# A helical minibinder against a DUF1643 domain-containing protein

The site on this DUF1643 domain-containing protein posed a problem of mixed chemistry. Its loops and short stretches of helix offered amides, charges and exposed backbone alongside proline, leucine and tyrosine. A binder had to cover the nonpolar surfaces while compensating the polar groups for the water it displaced.

Target sequence: MTKSAEISECGKYRYQLKRQWNNGNNFVLFIGLNPSIADAEIDDPTLTRCIGFAKRENFDGLIMVNLFAYRATDPNQLVGEKDYLVGSLTDERIKDVLTEVNAVVVCWGNDGSYLGRDKEVLELLKNHVKDKPIYCLDKNKSGQPKHPLYASGEKDWIEYI

Starting binder, 80 residues: NNMEIYTFEYLAAQAESGDIGVFIRWFESAGVLMEKGKIEEARLVARSVKRVLEEVDLEPQTRYRLRGLYDDVQETLDSQ

A model of the two together, with the target as the first chain:
């Protein structure tokens, strides 16, 4: 397993995370809500679920990005101004990794609507993704894409946009 | 997995302060419990969050976000 992550110099932002378990270049992008404890070395339960989904679909690796790059290392820190929580490089990095993947899975849950981030990232995807599928794992009743911890491992992915 | 710390009294205090971060951690922990087949433990804490939504005077944005997290969990519980 090859593991890496882009953590800001100040340590407060995780802009992307990469896991590769096969020697190919068939990658899938997962877009979640916000980073948890996973970094270059450590996996968390959400990432473990995403690895399982990507392996089921015969990908060689995954890239994970988030609506908000801010790492809430203190559980009381997911409140604040939009630009602070998003992180200055987030949208640039999302655009960069779109050229490195063959599919996108959105999976940020109901809280993805916070500060309108879901709509901003969906617009970014519509403008920069032309010939690649954009999936979700399942849809919530709200229409938001289901979080990986809550999605069935048996259900086929659904085209989201 | 430490679901015992998610008492109504603790959650109410966090919600009154506008601190959504504890509820995002609850959301992740409940998901792990359900993956492990511990459905009734997840239901127990979901009742406490529902009670916070019903009984605590919350700022509108805090209520909206908490409702979203709760609905995500409860929809999965309802499908069990």
């Amino acid at each position: 397993m090859t593991k890496s992550a882009e953590i800001s110099e100040c340590g407060k932002y995780r802009y992307q995370l990469k896991r590769q378990w096969n020697n190919g270049n068939n990658f899938v992008l997962f877009i979640g809500l916000n980073p948890s404890i996973a970094d270059a070395e450590i996996d968390d339960p959400t990432l473990t679920r995403c690895i399982g989904f990507a392996k089921r679909e015969n990908f060689d690796g995954l890239i994970m990005v988030n609506l908000f790059a801010y790492r809430a290392t203190d559980p009381n820190q997911l409140v604040g101004e939009k630009d602070y929580l998003v992180g200055s490089l987030t949208d640039e990095r999302i655009k960069d990794v779109l050229t490195e993947v063959n599919a996108v899975v959105v999976c940020w849950g109901n809280d993805g609507s916070y500060l309108g981030r879901d709509k901003e990232v969906l617009e970014l995807l519509k403008n920069h993704v032309k010939d690649k599928p954009i999936y979700c794992l399942d849809k919530n009743k709200s229409g938001q894409p289901k979080h990986p911890l809550y999605a069935s491992g048996e259900k086929d992915w659904i085209e989201y946009i | 997995n430490n679901m015992e710390i998610y008492t109504f009294e603790y959650l109410a205090a966090q919600a009154e302060s506008g601190d959504i971060g504890v509820f995002i951690r609850w959301f992740e922990s409940a998901g792990v419990l359900m993956e492990k087949g511990k459905i009734e433990e997840a239901r127990l804490v979901a009742r406490s969050v529902k009670r916070v939504l019903e009984e605590v005077d919350l700022e509108p944005q805090t209520r909206y976000r908490l409702r979203g997290l709760y609905d995500d969990v409860q929809e999965t519980l309802d499908s069990q």

All structures and effects on binding were predictions, drawn from evaluating computer-built interfaces rather than from measurement. Each mutant was made from the best design so far, the incumbent, and compared with it.

## E75A

Binding with E75A was predicted to worsen sharply. In helix 4 of the binder, E75 had hydrogen-bonded to the backbone of target K141 and lain against that residue. With alanine, the binder could not be placed reliably on the target. A methyl group cannot accept a hydrogen bond, so the loss of the carboxylate was a plausible cause. The starting design remained the incumbent.

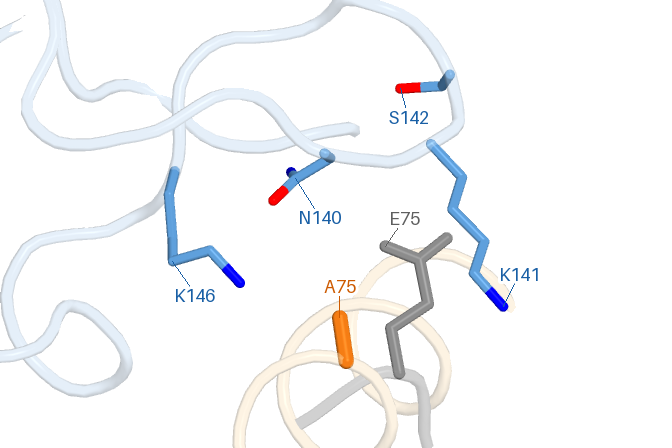
E75A beside target N140, K141, S142 and K146, with the old side chain gray, the new one orange and the target's residues blue. Only one of the repeated predictions is pictured each time, with dashes for its possible hydrogen bonds; the text counts only contacts that most of the models share.

## A30G

What A30G did to predicted binding was leave it about as it was. Binder A30, in helix 2, only grazed target Y150, as did the glycine. Elsewhere, binder I20 came to rest on target V79. The methyl group apparently contributed little, and the mutation was not kept.

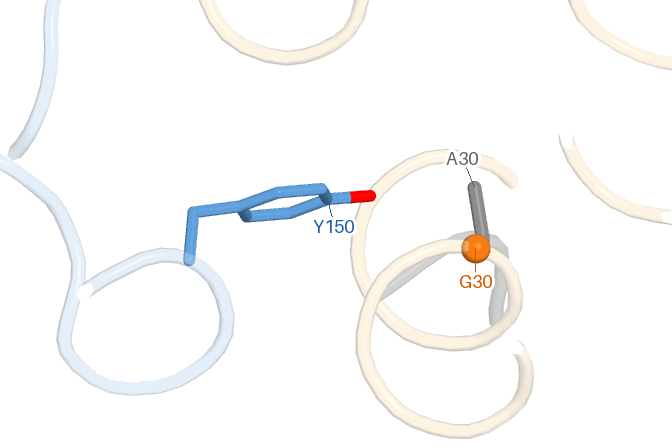
A30G shown with target Y150.

## G68R

Adding G68R to the binder was expected to make binding much weaker. Binder G68, in helix 4, had hydrogen-bonded through its backbone to target N110. Arginine preserved that bond, added one to the N110 backbone and packed against the residue. Binder V32 also gained contact with target L149, while binder D19 lost its packing on target N76.

These contacts did not explain so large a decline. Possibly a long, charged side chain was costly to accommodate where the helix ran close to the target. Glycine stayed.

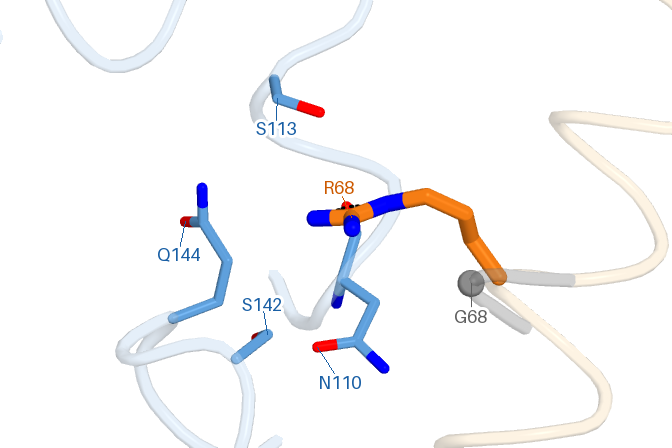
G68R among target N110, S113, S142 and Q144.

## E35F

Binding with E35F held roughly steady in the prediction. Binder E35, in helix 2, had rested against target R49, and phenylalanine did the same. Arginine can partner an aromatic ring as well as a carboxylate, which may explain why such different residues served equally. The incumbent was unchanged.

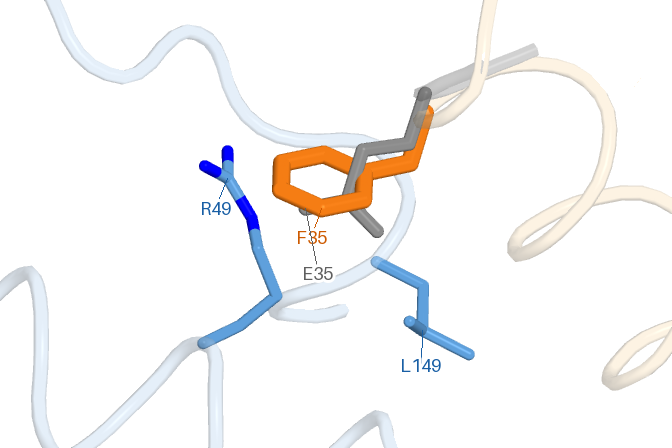
E35F with target R49 and L149.

## R25M

The modelled effect of R25M was to leave binding much as before. Binder R25, in helix 2, had packed against target P75, and methionine maintained the contact. The proline ring seemed to need only a flexible nonpolar stretch, which both side chains supplied. Arginine was retained.

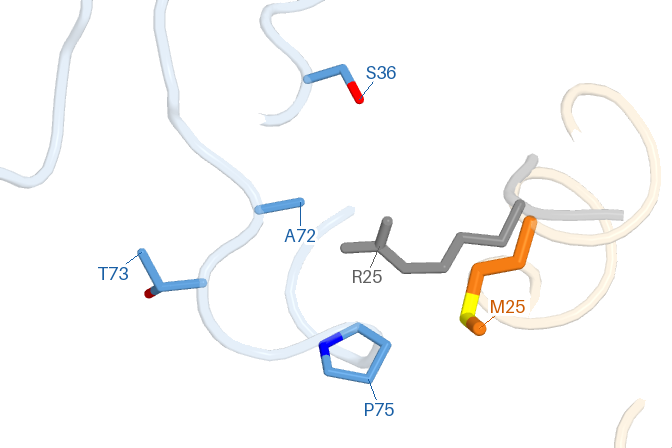
R25M near target S36, A72, T73 and P75.

## E75K

Adding E75K was predicted to make binding far weaker. The binder's glutamate had engaged the backbone of target K141, whereas the lysine mutant yielded no trustworthy bound arrangement. Lysine had the length to pack but could not accept a hydrogen bond, and it may also have been repelled by the target's lysines. Like alanine, it was rejected.

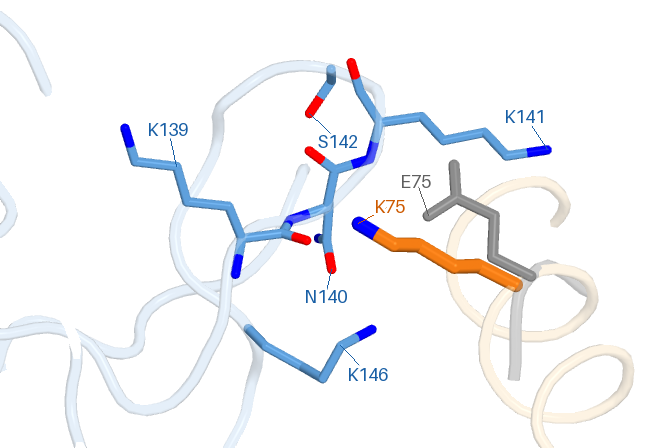
E75K laid onto the earlier design's pose, with target K139, N140, K141, S142 and K146.

## T76Y

Computed binding with T76Y held about level. Binder T76, in helix 4, had lain against target Y150, and so did the tyrosine. New hydrogen bonds appeared elsewhere, from binder E28 to target S36 and from binder D72 to target N110. Neither they nor the larger ring brought a net gain, and threonine stayed.

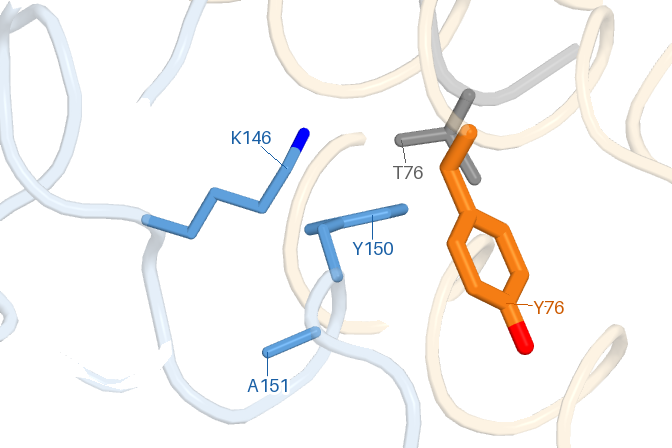
T76Y beside target K146, Y150 and A151.

## D19N

What D19N did to predicted binding was strengthen it. Binder D19, in a loop, had hydrogen-bonded to target N76 and packed against it, and asparagine did both as well. Meanwhile, binder R65 lost its hydrogen bond to the backbone of target L78.

The contacts alone did not account for the gain. A neutral amide can both donate and accept hydrogen bonds, and it costs less to remove from water than a carboxylate, so it may have been the better partner for N76. This mutant became the incumbent.

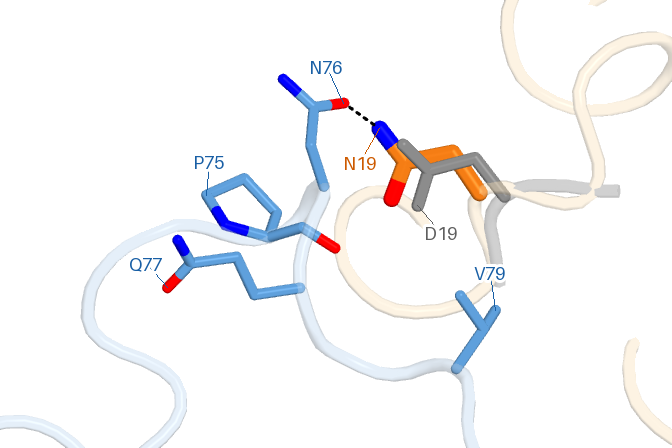
D19N with target P75, N76, Q77 and V79.

## G18K

Adding G18K to the new incumbent was expected to make little difference to binding. Binder G18, in the same loop, had only brushed target V79, and lysine came no further into play. The side chain probably remained in solvent. The mutation was set aside.

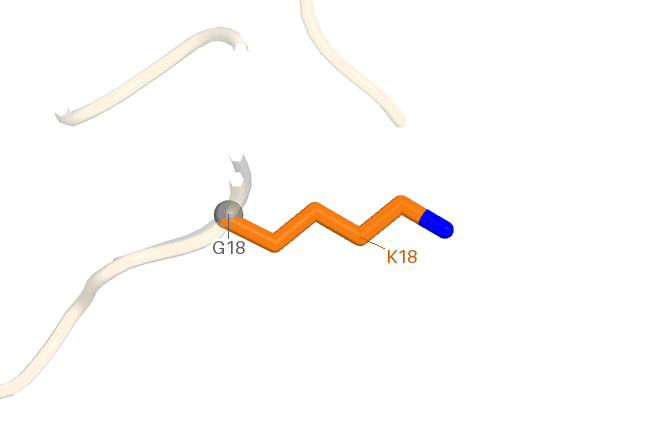
G18K, with no target residue close enough to be drawn.

## E75R

Binding with E75R worsened greatly in the prediction. The glutamate's hydrogen bond and packing at target K141 gave way to a complex with no dependable placement. Arginine is rich in hydrogen-bond donors, but like alanine and lysine it offers neither a side-chain acceptor nor a negative charge. Together, these mutants suggested that this target loop needed the carboxylate, and binder E75 was kept.

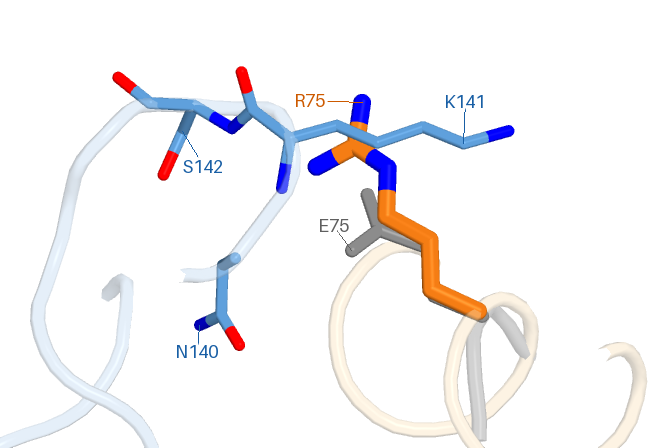
E75R laid onto the earlier design's pose, with target N140, K141 and S142.

## Q14A

The computed effect of Q14A was to leave binding essentially as it was. Binder Q14, in helix 1, had made glancing contact with target N76, while alanine made no lasting contact with the target. So marginal a touch seemed dispensable, but removing it earned nothing, and the incumbent stood.

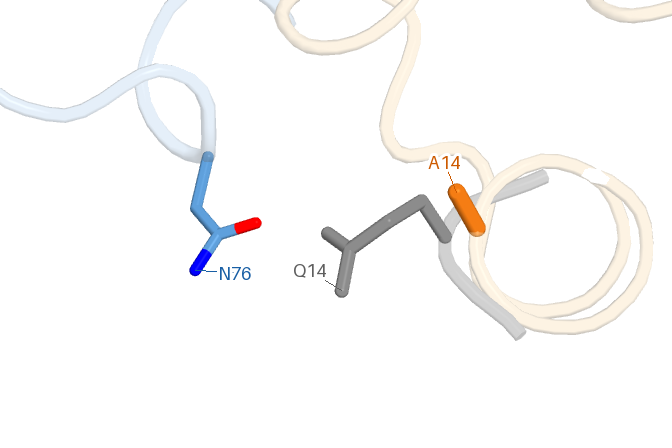
Q14A shown with target N76.

## D71S

Adding D71S was predicted to make binding scarcely different. Binder D71, in helix 4, had hardly reached target N110, whereas serine hydrogen-bonded to it. Binder I20, Y64 and E75 gained packing on target V79, Y114 and N140, respectively, but the backbone bond from binder G68 to N110 disappeared. The gains and the loss may have cancelled. Serine was not carried forward.

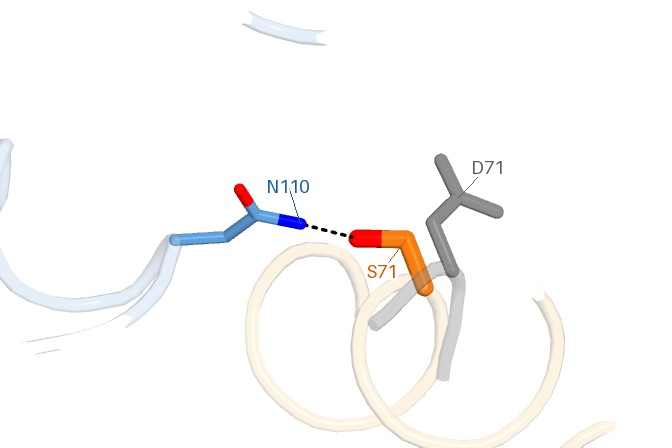
D71S beside target N110.

## V73A

Binding with V73A was predicted to improve. Binder V73, in helix 4, had packed against target Y150, and the smaller alanine still did. Binder R65 also recovered its hydrogen bond to the backbone of target L78.

Trimming the branched side chain may have let the helix settle more comfortably against the tyrosine, and alanine also favors helical structure more than valine does. The mutant, carrying both D19N and V73A, became the incumbent.

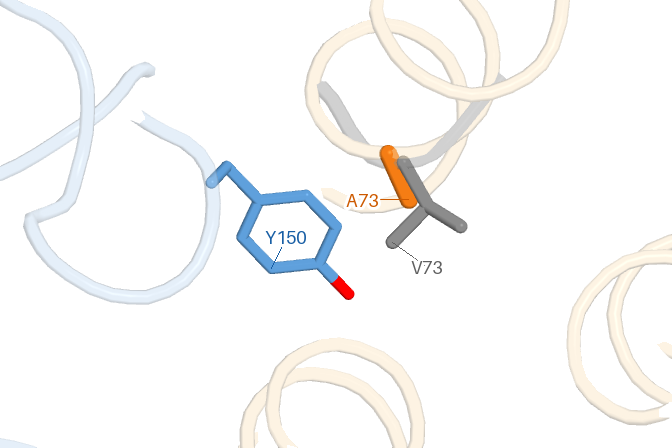
V73A shown with target Y150.

## Q61D

What Q61D did to modelled binding was leave it nearly unchanged. Binder Q61, in helix 4, had leaned on target Y114, and the shorter aspartate kept no persistent contact with the target. That packing appeared to be worth little, perhaps because binder R65 also covered the ring. Glutamine remained.

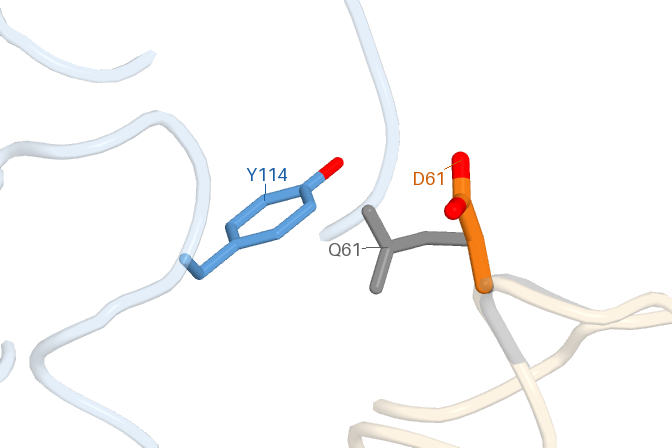
Q61D near target Y114.

## R65M

Adding R65M was expected to make binding weaker. Binder R65, in helix 4, had formed a salt bridge with target D111, hydrogen-bonded to the backbone of target L78 and packed against target Y114. Methionine lay against D111 and Y114 but could make neither polar interaction. Binder N19 also lost a hydrogen bond to the backbone of target N76.

New packing of binder E28 on target L149 and binder Y64 on Y114 did not compensate. The likely cost was covering the target's aspartate without offering it a countercharge. Arginine was retained.

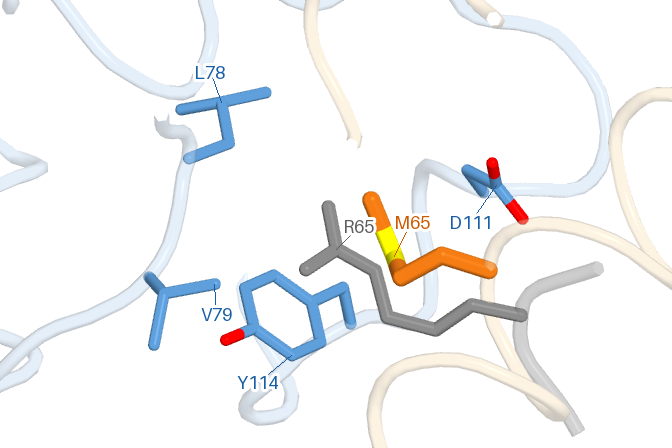
R65M among target L78, V79, D111 and Y114.

## D72H

Predicted binding with D72H worsened severely. Binder D72, in helix 4, had packed against target N110 and hydrogen-bonded to its backbone and to target N140. With histidine, no credible binding position emerged. A compact carboxylate could bridge the two target loops, and the bulkier, largely neutral ring probably could not reproduce that geometry. The mutation was rejected.

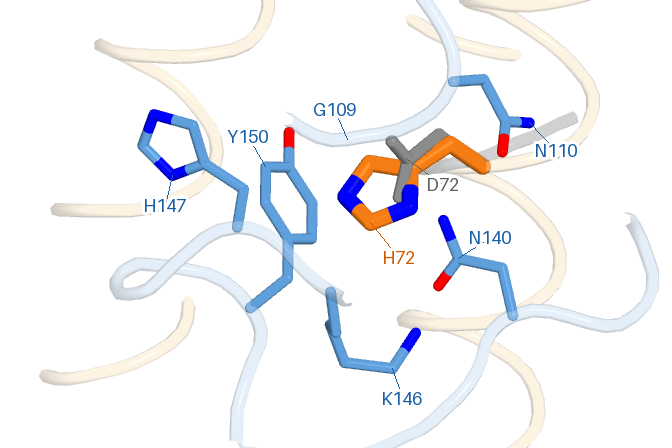
D72H laid onto the earlier design's pose, with target G109, N110, N140, K146, H147 and Y150.

## The resulting design

The best design carried D19N and V73A. It was predicted to bind better than the starting design, and its interface was modelled with confidence.

Final binder: NNMEIYTFEYLAAQAESGNIGVFIRWFESAGVLMEKGKIEEARLVARSVKRVLEEVDLEPQTRYRLRGLYDDAQETLDSQ

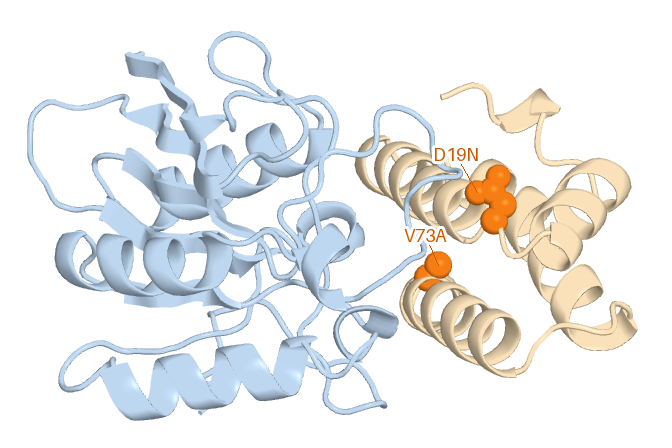
The whole final complex, with the target pale blue, the binder pale orange and the side chains that differ from the start as orange spheres.

## What the target wanted from a binder

The predictions favored a set of polar anchors on binder helix 4: carboxylates at D72, for target N110 and N140, and at E75, for the backbone of target K141, with arginine at position 65 for target D111. They also favored small residues, with glycine over arginine at binder position 68 and alanine over valine at 73. In the binder's loop, a neutral amide at position 19 suited target N76 better than an acid.

Binder F27, M34, A73 and T76 gathered around target Y150, while binder I24 covered target L78 and binder V32 covered target P45 and L149. Of these, I24, F27, V32 and M34 were never varied, so their importance rested on contacts alone. Binder positions 14, 18, 25, 30, 35, 61, 71 and 76 each tolerated the substitution tried.

The changes to avoid, according to the predictions, were removing or reversing the charge at binder position 75, placing histidine at 72, crowding 68 with arginine and trading the charge at 65 for nonpolar packing alone. Extra contacts did not by themselves bring tighter predicted binding.